# Substitutions at the interface of a nanobody and KdsD

The surface covered by this nanobody lay on an archaeal arabinose 5-phosphate isomerase, KdsD. It spanned a helix and neighbouring strands and loops, mixing hydrophobic side chains with charged ones. All structures and binding effects described here were computed rather than measured.

Target sequence: MKVTDIMTKGVYTVEEGTSLAEVLKIMARHQISGLGVVDEFGDIQGVVSDSDIIDAFTTGKDLKNLSVKDIMMPFSIVTYPDEEISEAIRKMAENMIHRIFVVKEKKAEPRTLSKDIVLYPVGIISSSDIVRAVGEGIIE

Starting nanobody: QVQLVESGGALVQPGGSLRLSCAASGFNVRWYLMRWYRQAPGKEREWVAGMRSGGSYTSYEDSVKGRFTISRDDARNTVYLQMNSLKPEDTAVYYCNVKIGPKYWGQGTQVTVSS

Predicted starting complex, target first:
Amino acid sequence: MKVTDIMTKGVYTVEEGTSLAEVLKIMARHQISGLGVVDEFGDIQGVVSDSDIIDAFTTGKDLKNLSVKDIMMPFSIVTYPDEEISEAIRKMAENMIHRIFVVKEKKAEPRTLSKDIVLYPVGIISSSDIVRAVGEGIIE
Amino acid sequence: QVQLVESGGALVQPGGSLRLSCAASGFNVRWYLMRWYRQAPGKEREWVAGMRSGGSYTSYEDSVKGRFTISRDDARNTVYLQMNSLKPEDTAVYYCNVKIGPKYWGQGTQVTVSS
Repeated sequence: MKVTDIMTKGVYTVEEGTSLAEVLKIMARHQISGLGVVDEFGDIQGVVSDSDIIDAFTTGKDLKNLSVKDIMMPFSIVTYPDEEISEAIRKMAENMIHRIFVVKEKKAEPRTLSKDIVLYPVGIISSSDIVRAVGEGIIE
Repeated sequence: QVQLVESGGALVQPGGSLRLSCAASGFNVRWYLMRWYRQAPGKEREWVAGMRSGGSYTSYEDSVKGRFTISRDDARNTVYLQMNSLKPEDTAVYYCNVKIGPKYWGQGTQVTVSS
């Protein structure tokens, strides 16, 4: 059983420099509680959740002076579509995380600007996805 | 305080072997993608090898596949690059890398393959 077999396909992303105000509009428009944060090459830099945004409101700072980079969790414990789901579960349990981004390793584009390998987000697995899959008999 | 310290670079003859080490601190190497890069004089830094978090999945640049092996010692929080059948074109500064959101780099270790 591979990660790709149960993951939620697709992730909304924004670039690091995106204003917090714009992030709020995106989250409201699409009714989502979290976004991936990427650089100009699509390489994952972190995540921002509705909790991170609530925390930002408590600072009293002007939202137009904050970017997503200022409030995101700069976090890259990830899984891969071809990884065994048991390994993804282990990563989540050992690191006490309830969501894990699924990434592909891709060469940066354009290669003239970077010869790096980037971690491009393609999906997400939540604890709820795993519980549901076990309850449906898909995973054991 | 993420830190990476590479060591083990040396001057070796063609066909020789060398083992590089990357001692890590401030994070657990087991849970992050650990990579080796190299930079030859006048060239851009290029990816050489990678080891995915948690498991034992490894990947290599075509030119080093079958000759280089990345490995990890979780107890020592250290990543290794075993380099066999070394060629003059392997001459470079070798860098260890981890991505924890941002990318962190060591200072590099010089490998020179010359007769």

Residues are numbered sequentially along each chain, without an antibody numbering scheme. Each mutant was made from, and compared with, the best design so far.

## 1. p.Arg52Asn

The substitution p.Arg52Asn greatly lowered predicted affinity. In the binder's CDR2, Arg52 had rested against target Tyr80 and formed salt bridges with Asp82 and Glu105. The mutant could not be placed reliably on the target, perhaps because the short, neutral asparagine could replace neither the reach nor the charge of arginine.

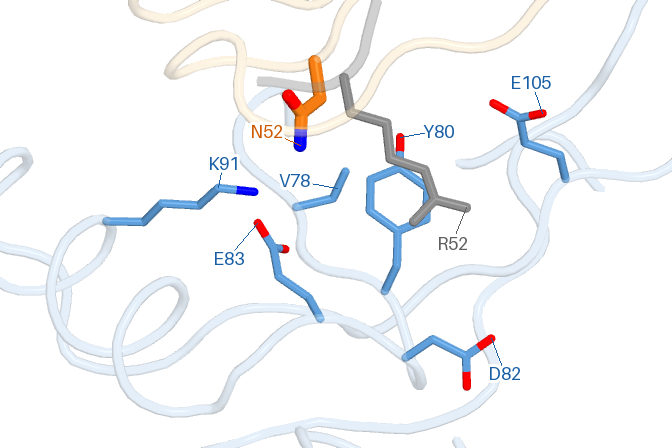
The p.Arg52Asn site near Tyr80, Asp82 and Glu105, with the old side chain gray, the new one orange and target residues blue. Here and below, any dashes link polar atoms that lie close in one sampled model; the description keeps to bonds found in a majority of the models.

## 2. p.Arg30His

The predicted effect of p.Arg30His on binding was negative. Arg30, in CDR1, had only grazed target Arg90, and histidine made no lasting contact. These contacts did not explain the decline.

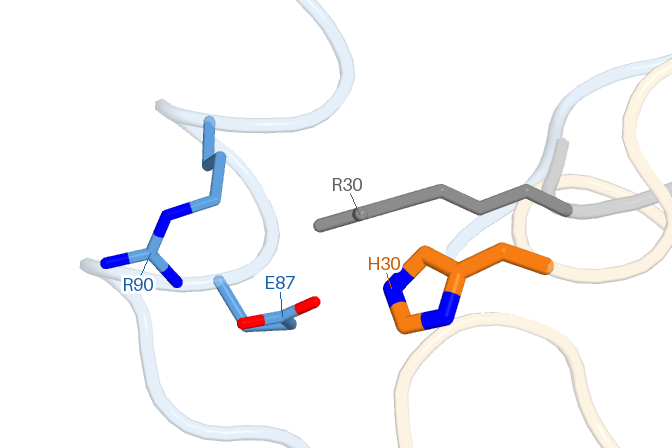
The p.Arg30His site with target Glu87 and Arg90.

## 3. p.Trp31Asn

When introduced into CDR1, p.Trp31Asn left predicted binding about the same. Trp31 had lain against target Ile77, Lys91, Glu94 and Asn95, whereas asparagine hydrogen-bonded to Asn95. The polar contact may have offset the lost packing. With no clear gain, tryptophan was retained.

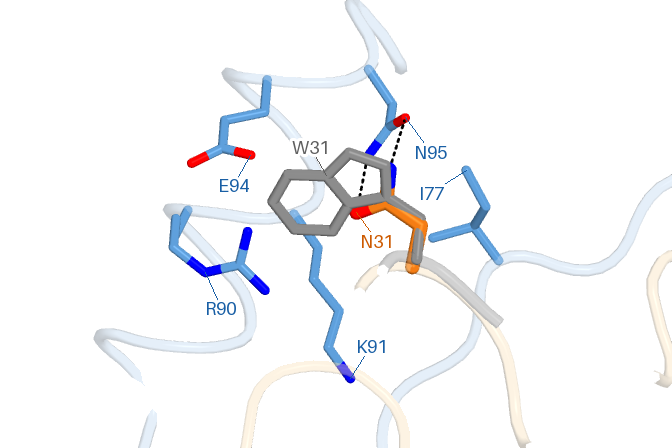
The p.Trp31Asn site with target Ile77, Lys91, Glu94 and Asn95.

## 4. p.Ser53Arg

With p.Ser53Arg, modelled affinity fell sharply. Ser53, in CDR2, had hydrogen-bonded to target Lys91, and the mutant had no dependable bound arrangement. A long, positive side chain may have been crowded here, or repelled by that lysine.

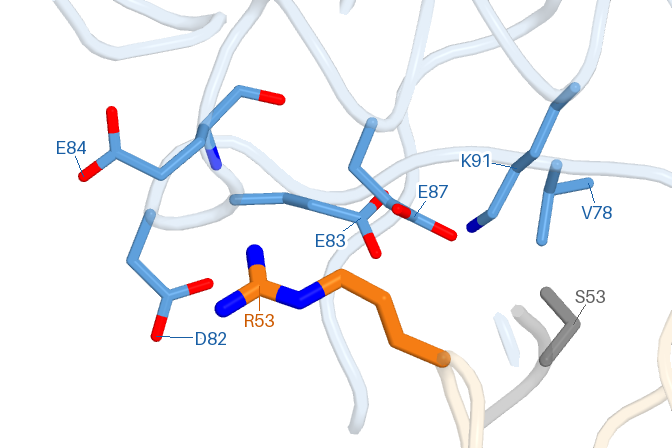
The p.Ser53Arg mutant laid onto the earlier design's pose, with target Val78, Glu87 and Lys91.

## 5. p.Arg52Tyr

The effect of p.Arg52Tyr on computed binding was unfavorable. Tyrosine still packed against target Tyr80 but could not form the salt bridges to Asp82 and Glu105. Elsewhere, binder Glu46 met target Lys115, binder Tyr57 met Tyr80, and binder Ser59 hydrogen-bonded to Glu105. These additions apparently fell short of replacing the charge pairing.

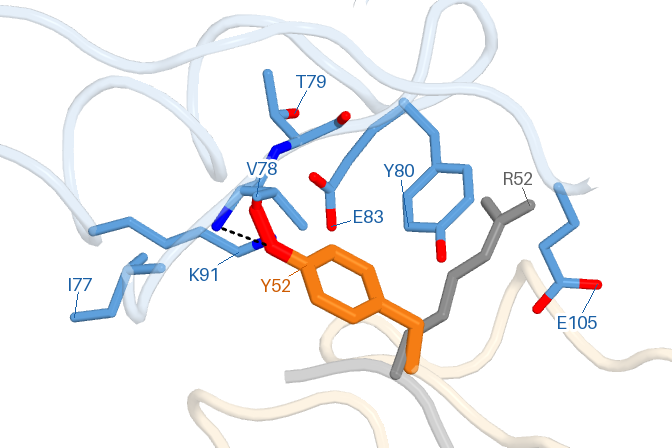
The p.Arg52Tyr site with target Tyr80, Glu83 and Glu105.

## 6. p.Arg52Lys

Introducing p.Arg52Lys impaired predicted binding. Lysine preserved the positive charge and the contact with target Tyr80, yet the salt bridges to Asp82 and Glu105 disappeared. This suggested that charge alone was insufficient, and that arginine's longer reach and broad guanidinium group let it engage the acids.

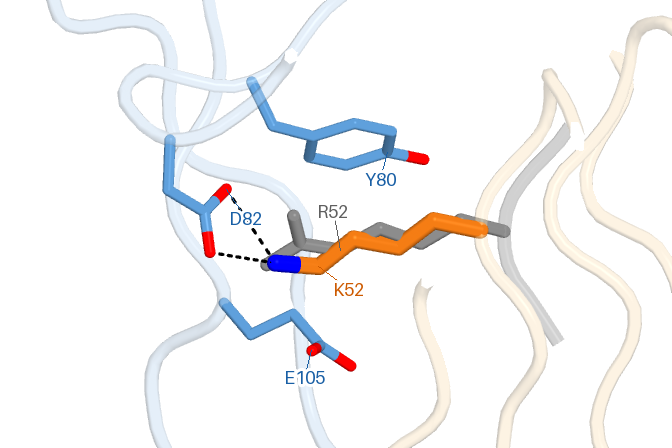
The p.Arg52Lys site with target Tyr80, Asp82 and Glu105.

## 7. p.Lys99Trp

The substitution p.Lys99Trp lowered predicted affinity substantially. Lys99, in CDR3, had formed a salt bridge with target Asp43, hydrogen-bonded to the Ile44 backbone and packed against Ile44 and Leu119. Its own backbone had bonded to Ser76. No convincing complex emerged with tryptophan, whose rigid ring was probably too bulky for a site occupied by a slender chain with a polar tip.

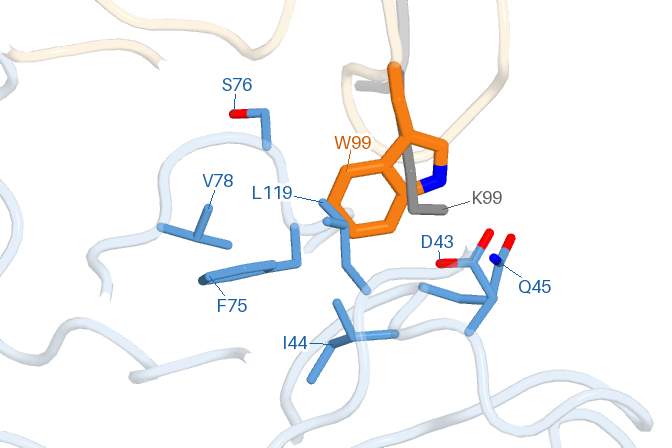
The p.Lys99Trp site with target Asp43, Ile44, Ser76 and Leu119.

## 8. p.Ser53Asn

The predicted effect of p.Ser53Asn on binding was positive. Where serine had hydrogen-bonded to target Lys91, asparagine bonded to Tyr80 and the Val78 backbone, while holding Lys91 through its own backbone. Binder Arg52 also gained packing against target Glu105. A compact amide, able to donate and accept hydrogen bonds, seemed well matched to these partners. This mutant became the best design so far.

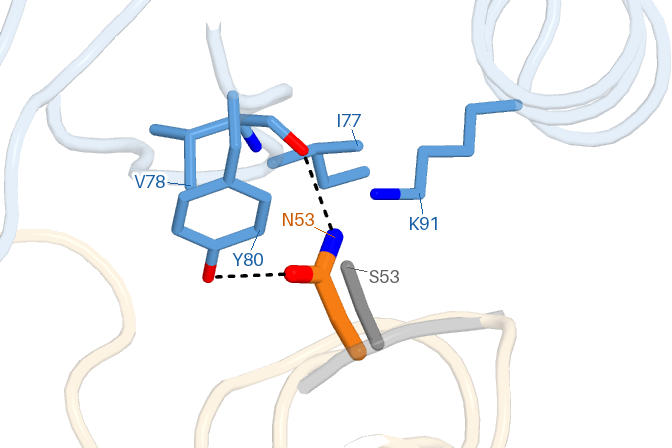
The p.Ser53Asn site with target Val78, Tyr80 and Lys91.

## 9. p.Asn53Trp

When introduced into this design, p.Asn53Trp severely impaired modelled binding. Asparagine's bonds to target Val78, Tyr80 and Lys91 gave way to a complex of uncertain geometry. As with arginine at this position, size was a plausible cause.

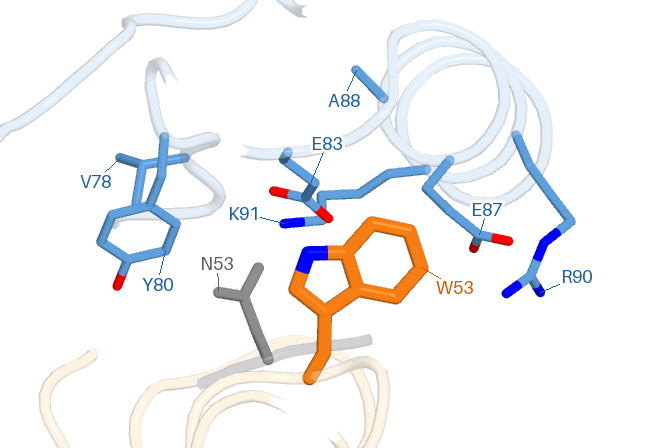
The p.Asn53Trp site with target Val78, Tyr80, Glu87 and Lys91.

## 10. p.Arg52Leu

With p.Arg52Leu, predicted affinity dropped steeply. Arginine had packed against target Tyr80 and Glu105 and paired with Asp82 and Glu105, but the leucine mutant found no reliable placement. Leucine offered nothing to the acids and, like asparagine, may have been too short to keep the Tyr80 contact that tyrosine and lysine had preserved.

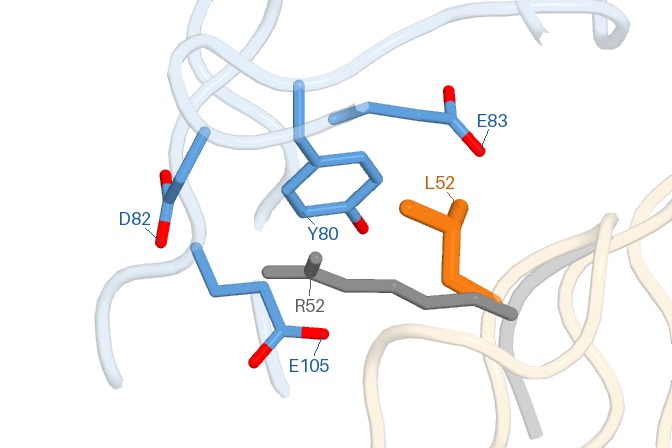
The p.Arg52Leu site with target Tyr80, Asp82 and Glu105.

## 11. p.Asn53Glu

The computed effect of p.Asn53Glu on binding was strongly negative. The mutant could not be positioned with confidence, despite the potential attraction to target Lys91. Glutamate is longer than asparagine and its side chain cannot donate a hydrogen bond, so it probably could not reproduce the bonding around target Val78 and Tyr80.

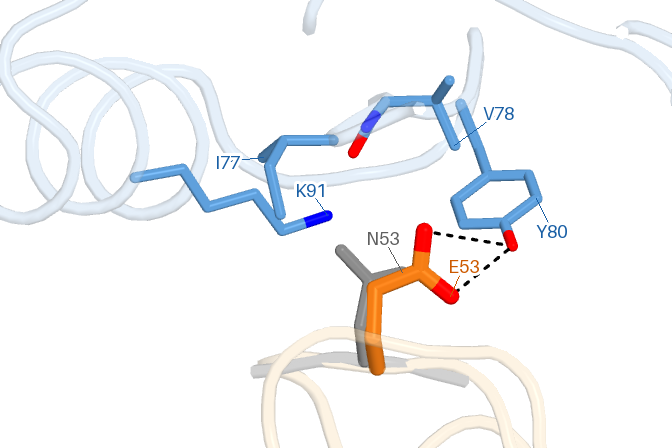
The p.Asn53Glu site with target Val78, Tyr80 and Lys91.

## 12. p.Gly54His

Introducing p.Gly54His into CDR2 greatly impaired predicted binding. Glycine had only brushed target Glu87 and Lys91, and histidine brushed Glu87 alone. The larger changes lay nearby: binder Asn53 exchanged its bonds to target Val78 and Tyr80 for bonds to Glu83 and Lys91. Binder Arg52 lost its packing against Glu105, while binder Tyr57 gained a bond to the target's Asp82 backbone. Adding a side chain appeared to have rearranged the loop.

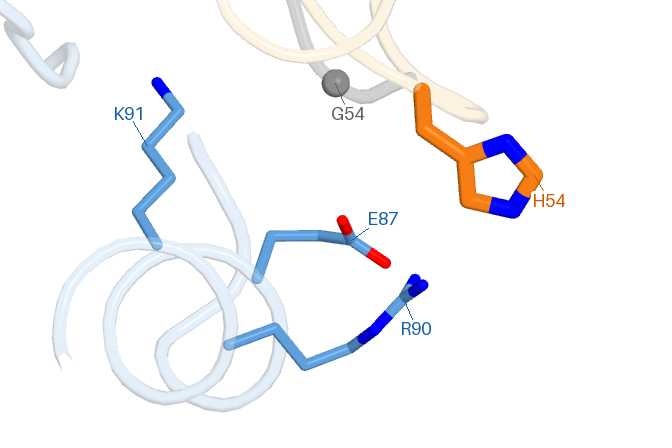
The p.Gly54His site with target Glu87, Arg90 and Lys91.

## 13. p.Lys99Gln

The substitution p.Lys99Gln raised predicted affinity. Glutamine replaced the salt bridge to target Asp43 with a hydrogen bond and kept the Ile44 backbone bond and Leu119 contact, though not the packing against Ile44. Binder Lys103 now paired with Asp43 and bonded to the target's Ile117 backbone, and binder Ile100 packed against target Phe75. Binder Arg52 lost its packing against Glu105.

A slender, neutral side chain may have freed Asp43 for Lys103 while still satisfying the local polar groups. The mutant became the best design so far.

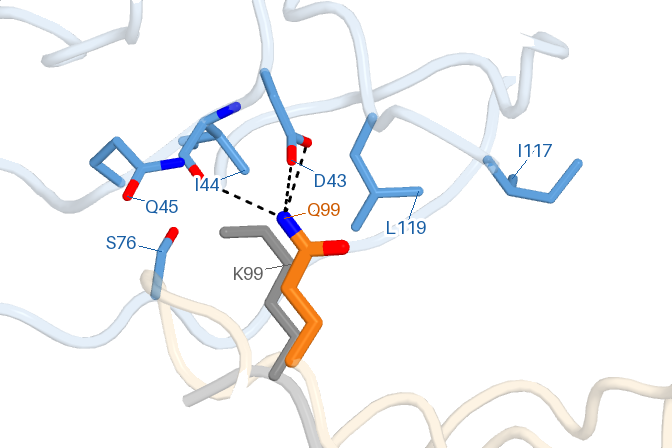
The p.Lys99Gln site with target Asp43, Ile44, Ile117 and Leu119.

## 14. p.Gly54Pro

The effect of p.Gly54Pro on modelled binding was severely negative. Proline kept only the faint contact with target Glu87, and binder Asn53 again lost its bonds to Val78 and Tyr80. Since histidine had done likewise, glycine's small size or backbone freedom probably allowed its neighbour to sit correctly.

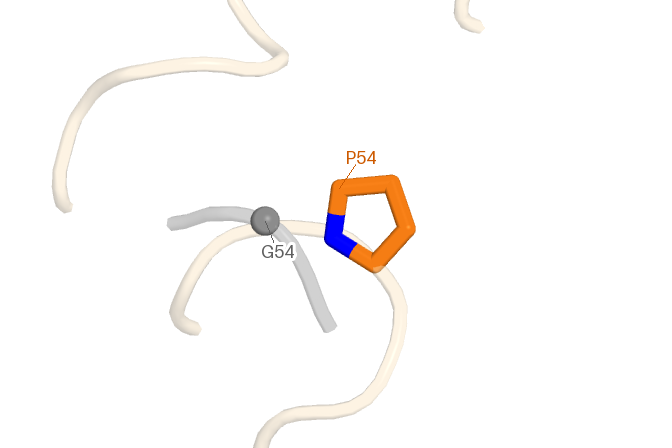
The p.Gly54Pro site, with the old binder laid onto the new pose and no target residue close enough to be drawn.

## 15. p.Leu33Pro

When introduced into CDR1, p.Leu33Pro improved predicted binding. Leucine had packed against target Leu119, whereas proline only skimmed Leu119 and Tyr80. Binder Arg52 regained its packing against target Glu105, and binder Arg35 lost its bond to the Ile117 backbone. The contacts did not readily explain the gain, although proline might have stiffened the loop. This mutant became the best design so far.

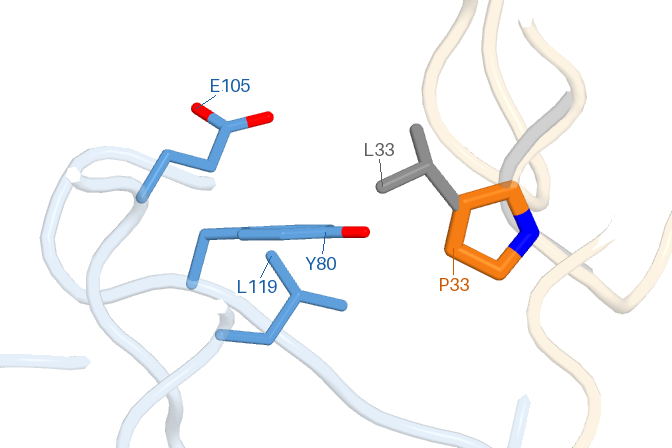
The p.Leu33Pro site with target Tyr80, Glu105 and Leu119.

## 16. p.Pro102Asp

With p.Pro102Asp, predicted affinity decreased. In CDR3, Pro102 had packed against target Pro74, while aspartate made only glancing contact with Gln45. The backbone bond between binder Ile100 and target Ser76 was lost, as was the bond between binder Glu44 and target Ser114. Proline probably supplied both a nonpolar surface and a useful loop shape, and it was retained.

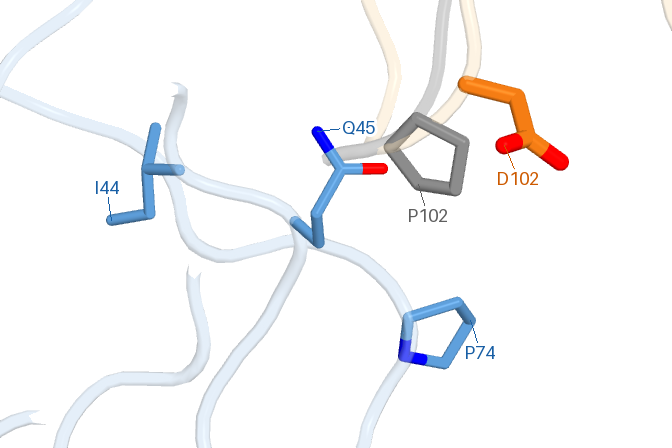
The p.Pro102Asp site with target Ile44, Gln45 and Pro74.

## The resulting design and its interface

The best design overall carried p.Leu33Pro + p.Ser53Asn + p.Lys99Gln. It was predicted to bind far better than the starting nanobody, with a confidently modelled interface.

Final nanobody: QVQLVESGGALVQPGGSLRLSCAASGFNVRWYPMRWYRQAPGKEREWVAGMRNGGSYTSYEDSVKGRFTISRDDARNTVYLQMNSLKPEDTAVYYCNVQIGPKYWGQGTQVTVSS

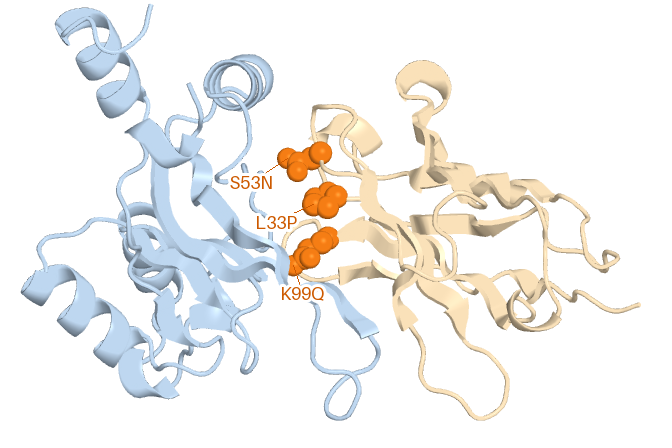
The final complex, with the target pale blue, the binder pale orange and the side chains that differ from the start as orange spheres.

In CDR2, the predictions favored Arg52 against target Tyr80, Asp82 and Glu105, a compact amide at binder position 53 for Val78, Tyr80 and Lys91, and glycine at 54. In CDR3, they favored a slender, neutral, polar residue at 99 beside target Asp43 and Ile44, and proline at 102 against Pro74. In CDR1, proline was preferred to leucine at 33 and arginine to histidine at 30, while 31 accepted tryptophan or asparagine.

Other binder residues supported the modelled interface but were never varied. Ile100 contacted target Phe75 and Ser76, Lys103 paired with Asp43 and Asp116, and framework Tyr37, Glu44, Glu46 and Trp47 engaged the stretch from Ser114 to Ile117.

The predictions argued against replacing binder Arg52, even with lysine, against large or charged side chains at 53, and against histidine or proline at 54, a bulky ring at 99 or aspartate at 102.